# Fitting a two-helix minibinder to ribosomal RNA large subunit methyltransferase H

The binder covers a surface formed by two helices and their neighboring loops on ribosomal RNA large subunit methyltransferase H, from unclassified Alphaproteobacteria. Leucines, a methionine and several aromatic rings lie there among charged side chains. The binder has 69 residues and faces this surface with two helices of its own.

Target sequence: MQITLSVIGKLKDPALKSLFDEYKKRLEWKVALHEFEGKGSCQKEGEVLLKSLPPSTFMIILDEKGENLKSEEFAALLKNIQIHHQGKVAFVIGGPKGLSEDVKTKAEKSLSFGRLTWPHLLIRVMLMEQLYRAQQILKSHPYHRK

Starting binder: GVENLSPEERALYEEMERDLAGVRRLVAILLAVMRKYAPDGEMYRALRARREDLQEFAREMREDIDAMA

Modelled complex:
């Protein structure tokens, strides 16, 4: 599994960065992080995000109107990508202005972490915990509780 | 006690302790972020709900870890 995380906003808070790095360390999957400054329109941000993605990558956006998957469903999605898409996945997270229509129309999947837009810097740390939880589900580890 | 765990059981125990520490750190972050919002607002309530879920999860993890020892 090769995971690309392309995001608007640089994570500078030491507590958030430390926790992000800890989950990245615990993941057996390779995670490449691409952080971009939130400058210009959301369309300009979208162009930068799309150009950062490896070719033939299954693109997942995080959007408040996306599907809210249970942890087991998220793990199954990742396993499907591993089997049918060469294990190449990208998670794309916009800044406070949201994601451009170009990004949204090119996404193969749209996911949410609930009904409200979370602070965008917090979302990526929450995503890392969810990725770790999905890994532990696939390993049948007791970390995940139903 | 922990001194009676097999090497494999000890490795799982230590991993679960690290997992619990990670969840507790996320709870602390949510608490700090919540202070930036009005307590009667939608964002505060959403953050509180997630924090409460994670606190319950941490409590359950602590129970599982203690049962291994």
């Amino acid at each position: 599994m090769q995971i690309t995380l392309s995001v608007i906003g640089k994570l500078k808070d030491p507590a958030l960065k430390s926790l992000f790095d800890e989950y990245k360390k615990r993941l057996e999957w390779k995670v490449a992080l691409h952080e971009f400054e939130g400058k210009g329109s959301c369309q300009k941000e979208g162009e930068v995000l799309l150009k950062s993605l490896p070719p033939s990558t299954f693109m997942i956006i995080l959007d408040e109107k996306g599907e809210n998957l249970k942890s087991e469903e998220f793990a199954a999605l990742l396993k499907n990508i591993q089997i049918h898409h060469q294990g190449k996945v990208a998670f794309v997270i916009g800044g406070p202005k949201g994601l451009s229509e170009d990004v949204k129309t090119k996404a193969e999947k749209s996911l949410s972490f609930g009904r409200l837009t979370w602070p965008h810097l917090l979302i990526r740390v929450m995503l890392m915990e969810q990725l770790y939880r999905a890994q532990q589900i696939l390993k049948s580890h007791p970390y995940h509780r139903k | 006690g922990v001194e009676n765990l097999s090497p494999e059981e000890r490795a799982l125990y230590e991993e679960m302790e690290r997992d619990l520490a990670g969840v507790r750190r996320l709870v602390a972050i949510l608490l700090a972020v919540m202070r930036k919002y009005a307590p009667d607002g939608e964002m505060y309530r959403a953050l509180r709900a997630r924090r409460e879920d994670l606190q319950e999860f941490a409590r359950e993890m602590r129970e599982d870890i203690d049962a291994m020892a």

All structures and outcomes here are computed predictions, with no binding measurements behind them. Each mutant is built from the best design so far, called the parent, and compared with it. Mutations always refer to binder residues.

## 1. R18Y and M43A

Binder R18 makes a backbone hydrogen bond with target R26, and binder M43 rests on target P119. Of the parent and the R18Y/M43A mutant, the better predicted binder is the parent, which stays. The mutant has no reliable modelled placement. Alanine may be too short to cover the proline, but the two mutations cannot be judged separately.

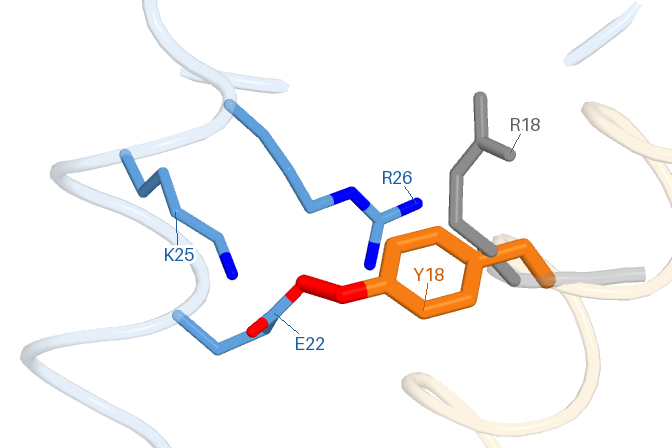
R18Y near target E22, K25 and R26, with the old side chain in gray, the new one in orange and target residues in blue. Each close-up shows one of several predicted models, with close polar atoms joined by dashes; the text follows the consensus of the predictions, so the two can differ.

## 2. Y37M

Y37, in the loop between the binder's helices, grazes target P119. The predicted effect of Y37M on binding is unfavorable, and the parent is kept. Methionine finds no lasting contact. Elsewhere, binder M43 gains target T117, while binder E60 loses its packing and salt bridge with target R145, suggesting a small shift across the interface.

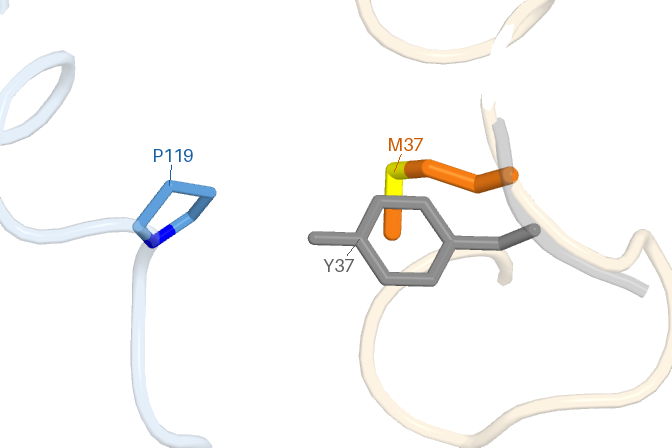
Y37M beside target P119.

## 3. E15F, L26F and E42K

Binder E15 hydrogen-bonds to target Q136 and H141, binder L26 lies against target L19 and E129, and binder E42 brushes target L116. For the E15F/L26F/E42K mutant, predicted binding strength shrinks sharply, and it is discarded. No dependable complex emerges. Phenylalanine cannot supply glutamate's hydrogen bonds and may crowd the leucine's site, though any of the three changes could contribute.

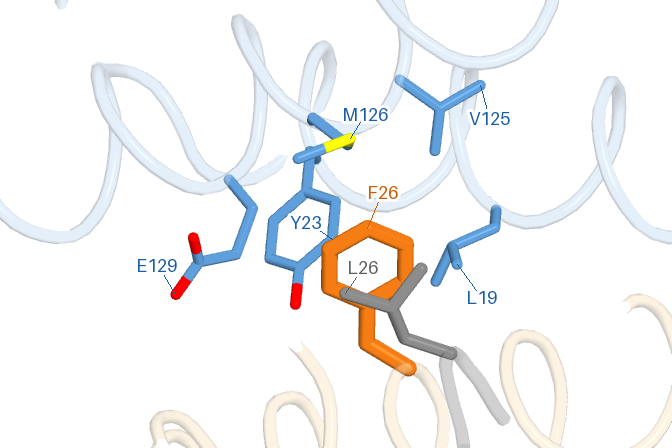
L26F among target L19, Y23, V125, M126 and E129.

## 4. D19T

D19, on binder helix 1, forms a salt bridge with target R26, hydrogen-bonds to target Y132, and sits against both that ring and target Y143. Computationally, the binder carrying D19T binds far less favorably than the parent, which stays. Its position on the target becomes uncertain. Threonine is neutral and branches close to the backbone, so it probably cannot replace a carboxylate that serves an arginine and a tyrosine at once.

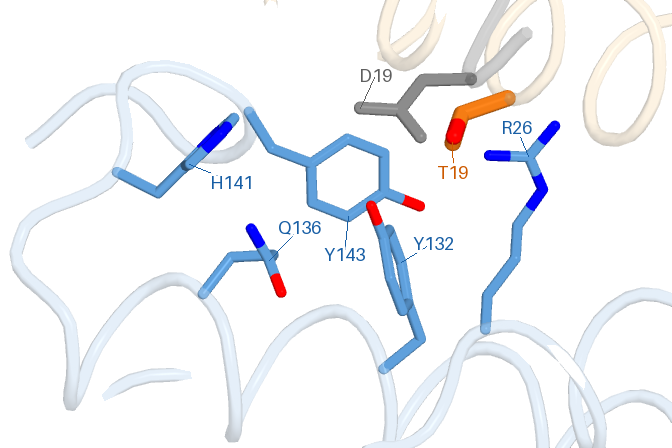
D19T with target R26, Y132 and Y143.

## 5. R25G, Y37W and E60K

Binder R25 hydrogen-bonds to target S18 and leans on target L19. Binder Y37 skims target P119, and binder E60 pairs with target R145. Between the parent and the R25G/Y37W/E60K mutant, the prediction favors the parent by a wide margin. The discarded mutant has no trustworthy binding geometry. Glycine may loosen helix 1, but the larger ring and reversed charge are also possible causes.

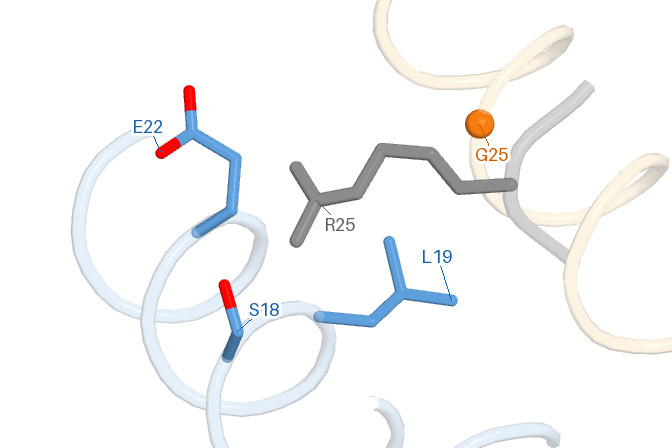
R25G opposite target S18, L19 and E22.

## 6. G22T

G22, within binder helix 1, makes only glancing contact with target L19 and Y23. The predicted effect of G22T is favorable, and this mutant becomes the parent. Threonine nestles against target Y23 and hydrogen-bonds to target R26, the arginine already held by binder D19. The gain probably comes from filling a gap with a small side chain that offers both a methyl group and a hydroxyl.

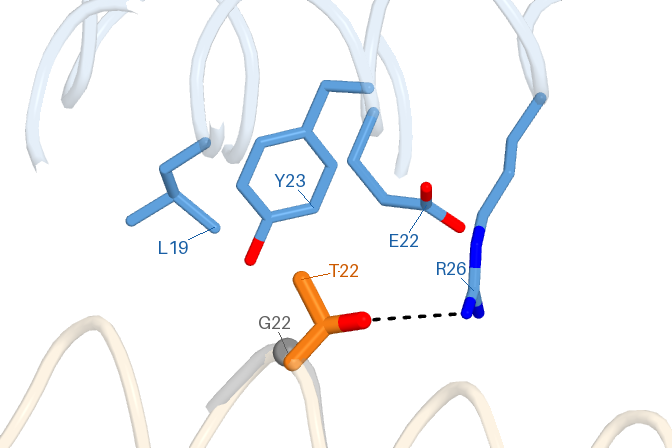
G22T among target L19, E22, Y23 and R26.

## 7. E42R, R50H and M61R

Along helix 2 of the new parent, E42 contacts target L116 and M61 contacts target Y143. Binder R50 lies across target W118 and M126 and forms a salt bridge with target E129. With E42R, R50H and M61R, computed binding strength shrinks, so the parent stays.

Binder R42 has no stable partner, H50 keeps only target M126, and R61 hydrogen-bonds to target H141. Binder D53 and L54 gain target R133 and E129, respectively, but helix 1 loses its hydrogen bond to target H141 and its packing against target Y143. The new contacts apparently fail to repay those lost.

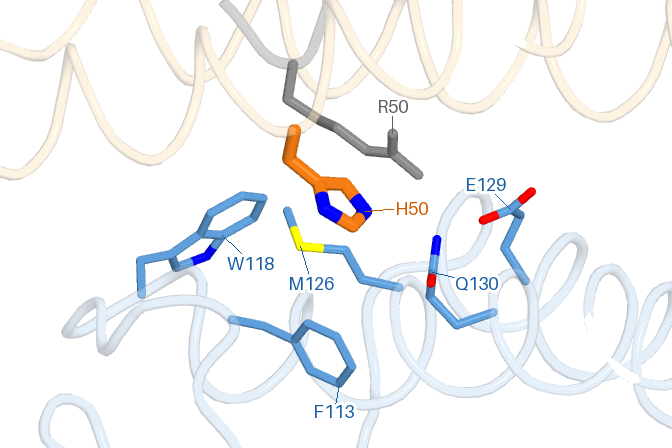
R50H near target W118, M126 and E129.

## 8. Y37N

In this parent, binder Y37 rests against target P119. Computationally, the Y37N mutant binds comparably to the parent, and it is not adopted. Asparagine makes no lasting contact, and binder E60 separates from target R145. Both interactions therefore seem dispensable. Y37M shows similar losses in the earlier parent, so the contacts do not explain the different outcomes.

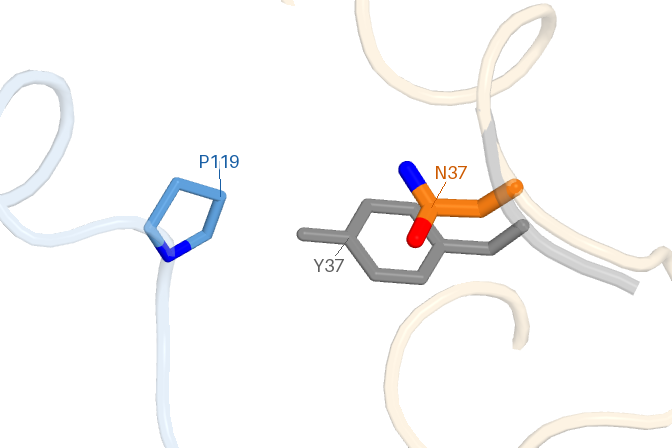
Y37N beside target P119.

## 9. R18G, L26I and L30F

Binder R18 makes its backbone hydrogen bond with target R26, although their positive charges lie close together. Binder L26 touches target L19, M126 and E129, and binder L30 touches target L122. Of the parent and the R18G/L26I/L30F mutant, the parent is by far the better predicted binder and is retained. The mutant cannot be placed reliably. Glycine may weaken the helix, and the reshaped hydrophobic side chains may fit poorly.

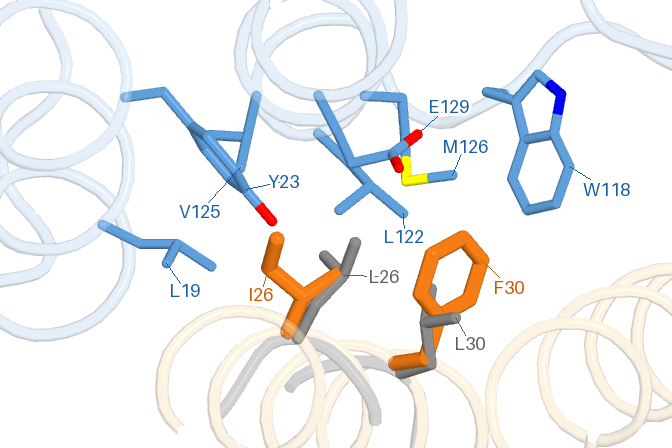
L26I and L30F, superimposed on the parent's pose, near target L19, L122, M126 and E129.

## 10. R25K and E60K

Binder R25 engages target S18 and L19, while binder E60 forms a salt bridge with target R145. Together, R25K and E60K have essentially no predicted effect, and the parent stays. Binder K25 only grazes target L19, and K60 has no regular partner. Neither original polar contact appears essential, which makes E60K alone an unlikely explanation for mutant 5.

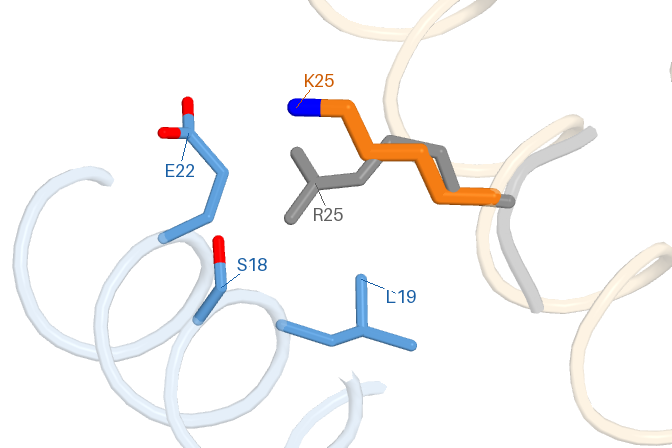
R25K opposite target S18, L19 and E22.

## 11. V23L

V23, on binder helix 1, sits against target Y143. For the V23L mutant, predicted binding strength persists at about the parent's level, and valine is kept. Leucine only brushes target Y23 and Y143. Binder T22 gains contact with target E22, while binder E60 loses target R145. The extra carbon seems to be accommodated without adding useful packing.

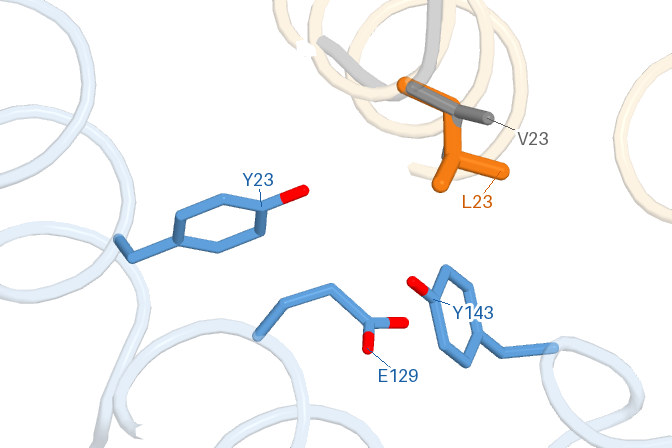
V23L near target Y23, E129 and Y143.

## 12. E15L, R25I and L54A

Binder E15 hydrogen-bonds to target H141, binder R25 contacts target S18 and L19, and binder L54 just reaches target R133. Computationally, the E15L/R25I/L54A mutant binds much less favorably than the parent and is dropped. It has no well-defined placement. As in mutant 3, losing the polar group at position 15 is a plausible cause, but accompanying mutations obscure its share.

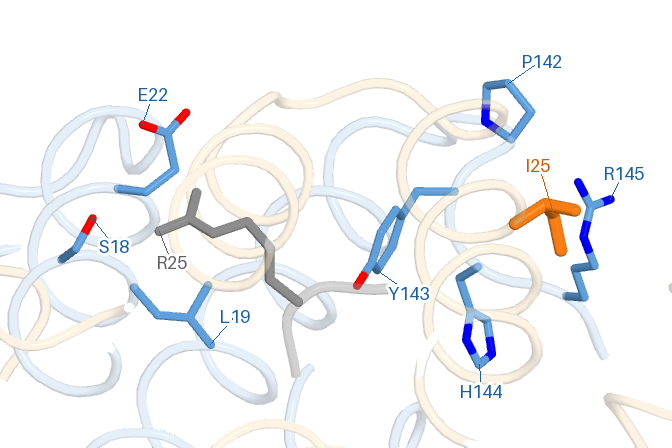
R25I, overlaid on the parent's pose, with target residues including S18, L19 and E22.

## 13. E42L and L54F

On binder helix 2, E42 lies against target L116, and L54 makes marginal contact with target R133. Of the parent and the E42L/L54F mutant, the better predicted binder is the mutant, which becomes the parent.

Binder F54 now covers target M126 and E129, whereas L42 has no persistent contact. Binder M43 and A46 gain target T117 and L116, respectively. Packing is lost between binder V23, L26 and R50 and their respective target partners Y143, E129 and M126. The phenyl ring is the likelier source of the gain, since aromatic faces pair well with methionine, but neither mutation is tested alone.

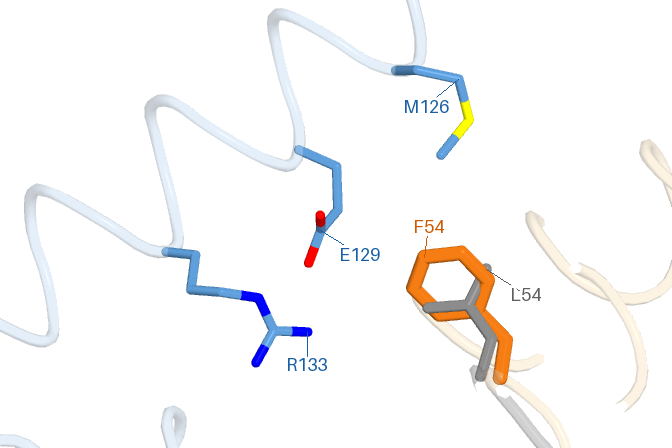
L54F with target M126, E129 and R133.

## 14. M16I and D19A

Binder M16 touches target P142, and binder D19 holds target R26, Y132 and Y143. The predicted effect of M16I with D19A is strongly unfavorable, and neither is kept. No reliable arrangement of the complex results. Removing the carboxylate probably matters, in agreement with D19T, although isoleucine may add its own penalty.

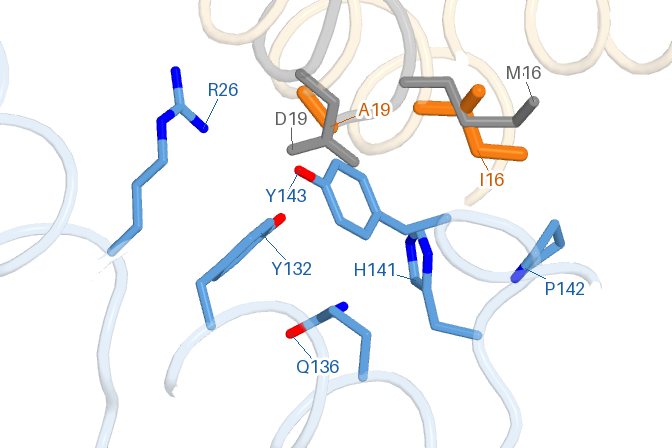
D19A and M16I near target R26, Y132, P142 and Y143.

## 15. L12V, E15T and M43V

Binder L12 covers target H141 and P142, binder E15 hydrogen-bonds to the same histidine, and binder M43 spans target T117 and P119. For the L12V/E15T/M43V mutant, expected binding strength falls steeply, so the parent stays. Its contacts cannot be assigned with confidence. All three replacements are shorter and branched at the beta carbon, which could cost both reach and helix stability.

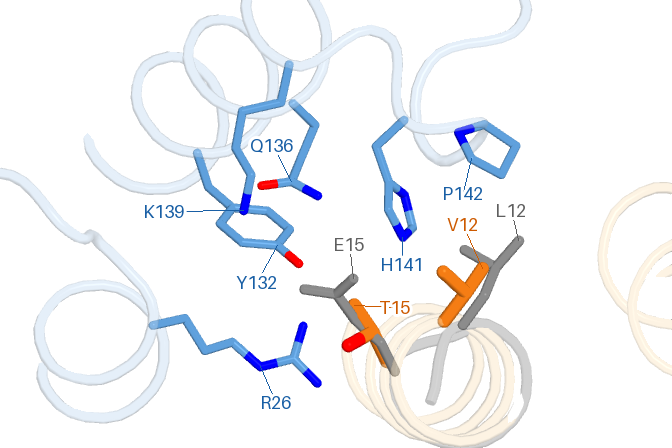
E15T and L12V near target Q136, H141 and P142.

## 16. V33A, L42E and R50D

Binder V33 skims target P119 and L122, binder L42 has no stable partner, and binder R50 now rests only on target W118. Computationally, the binder carrying V33A, L42E and R50D binds more favorably than the parent and replaces it.

Binder D50 forms a salt bridge with target R115 and both packs against and hydrogen-bonds to target W118. That arginine also gains packing from binder A49 and a salt bridge from binder D53. The restored E42 regains target L116, and A33 grazes target L122. Binder L30 moves from target L122 to M126, while binder L47 leaves target W118. Reversing the charge at position 50 plausibly draws in the target's arginine, though the gain belongs to all three mutations together.

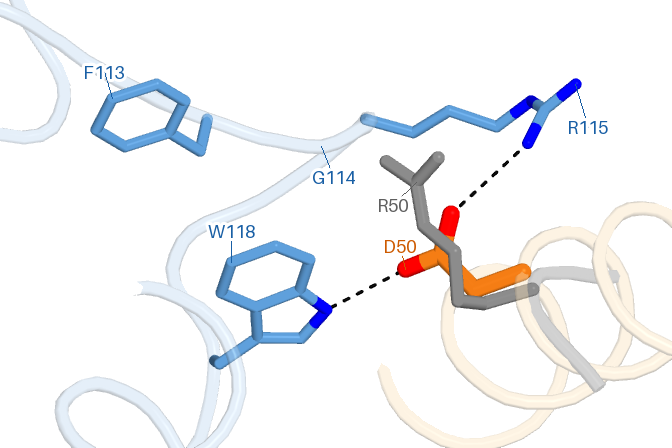
R50D beside target F113, G114, R115 and W118.

## 17. I29F

I29, on binder helix 1, fits against target L16 and L19. Between the parent and the I29F mutant, the better predicted binder is the parent, which stays. Phenylalanine reaches target A15, L16 and L122 but gives up target L19. Binder R25 also loses that leucine, and binder L30 loses target M126, although binder T22 and M43 gain target E22 and W118, respectively. The larger ring probably disturbs the packing around it.

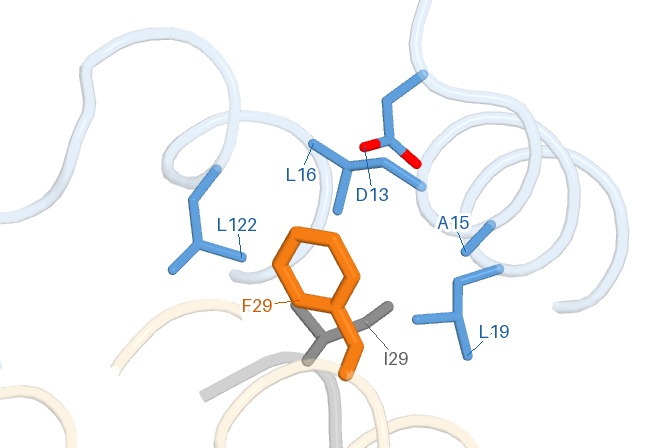
I29F among target A15, L16, L19 and L122.

## 18. D50F

Binder D50 engages target R115 and W118 in a loop. The predicted effect of D50F is highly unfavorable, and aspartate is retained. The mutant has no dependable position on the target. A phenyl ring might seem a natural neighbor for tryptophan, but it cannot reproduce the salt bridge or hydrogen bond, and it may be too bulky here.

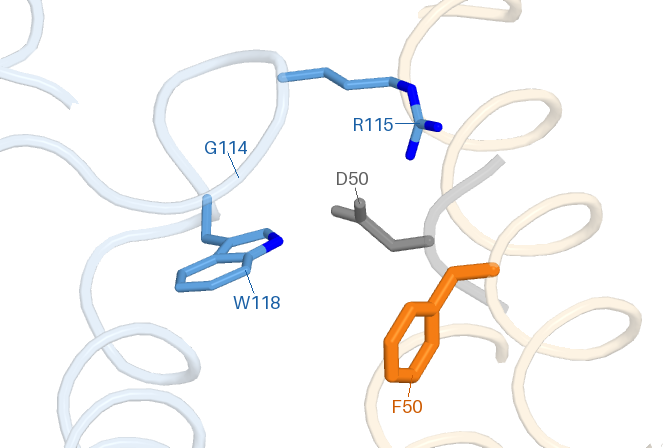
D50F, superimposed on the parent's pose, beside target G114, R115 and W118.

## 19. F54N and F57Q

On binder helix 2, F54 covers target M126 and E129, and F57 lies against target R133 and Y143. For the F54N/F57Q mutant, predicted binding strength shrinks greatly, and the parent stands. No convincing complex is modelled. Polar amides probably cannot replace the broad nonpolar faces of the rings, though the cost of each change is unknown.

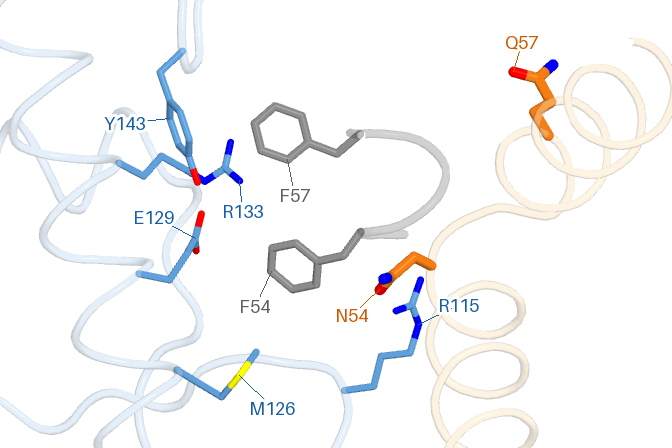
F54N and F57Q, overlaid on the parent's pose, near target M126, E129, R133 and Y143.

## The resulting design and what the target favors

The best design is mutant 16, predicted to bind far better than the starting binder, with a confidently modelled interface. It carries G22T, V33A, R50D and L54F; position 42 has returned to glutamate.

Final binder: GVENLSPEERALYEEMERDLATVRRLVAILLAAMRKYAPDGEMYRALRADREDFQEFAREMREDIDAMA

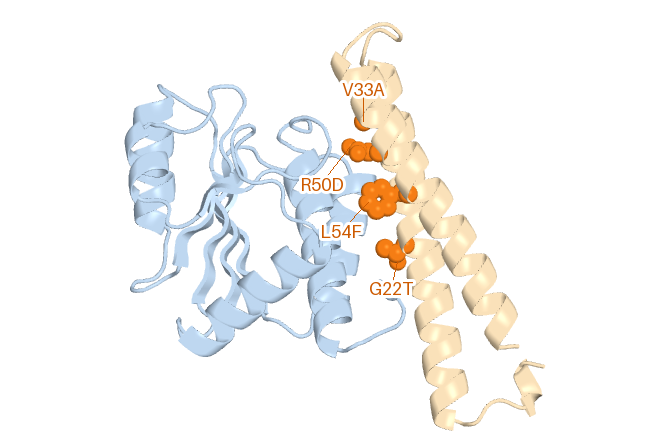
The final complex, with the target in pale blue, the binder in pale orange and side chains that differ from the start as orange spheres.

The predictions favor a hydrophobic center flanked by two acidic anchors. Binder D19 serves target R26 and Y132, while binder D50, supported by D53, serves target R115 and W118. A single mutation at either anchor causes a large predicted loss. Beside the first, threonine is preferred over glycine at binder position 22, where it can both pack and hydrogen-bond.

In the center, the favored design places aliphatic side chains at binder positions 26, 29 and 30 against target L16, L19 and M126, and aromatic rings at 54 and 57 over target M126, E129, R133 and Y143. Keeping binder L12 and E15 beside target H141 also appears prudent. Except at position 29, the evidence for these choices comes from combined mutations.

The predictions tolerate leucine at binder position 23, asparagine at 37, and lysines at 25 and 60, so some modelled hydrogen bonds and salt bridges seem to count for little. They argue against removing either anchor's carboxylate or placing phenylalanine at 29 and, less certainly, against introducing glycine into helix 1 or making positions 54 and 57 polar.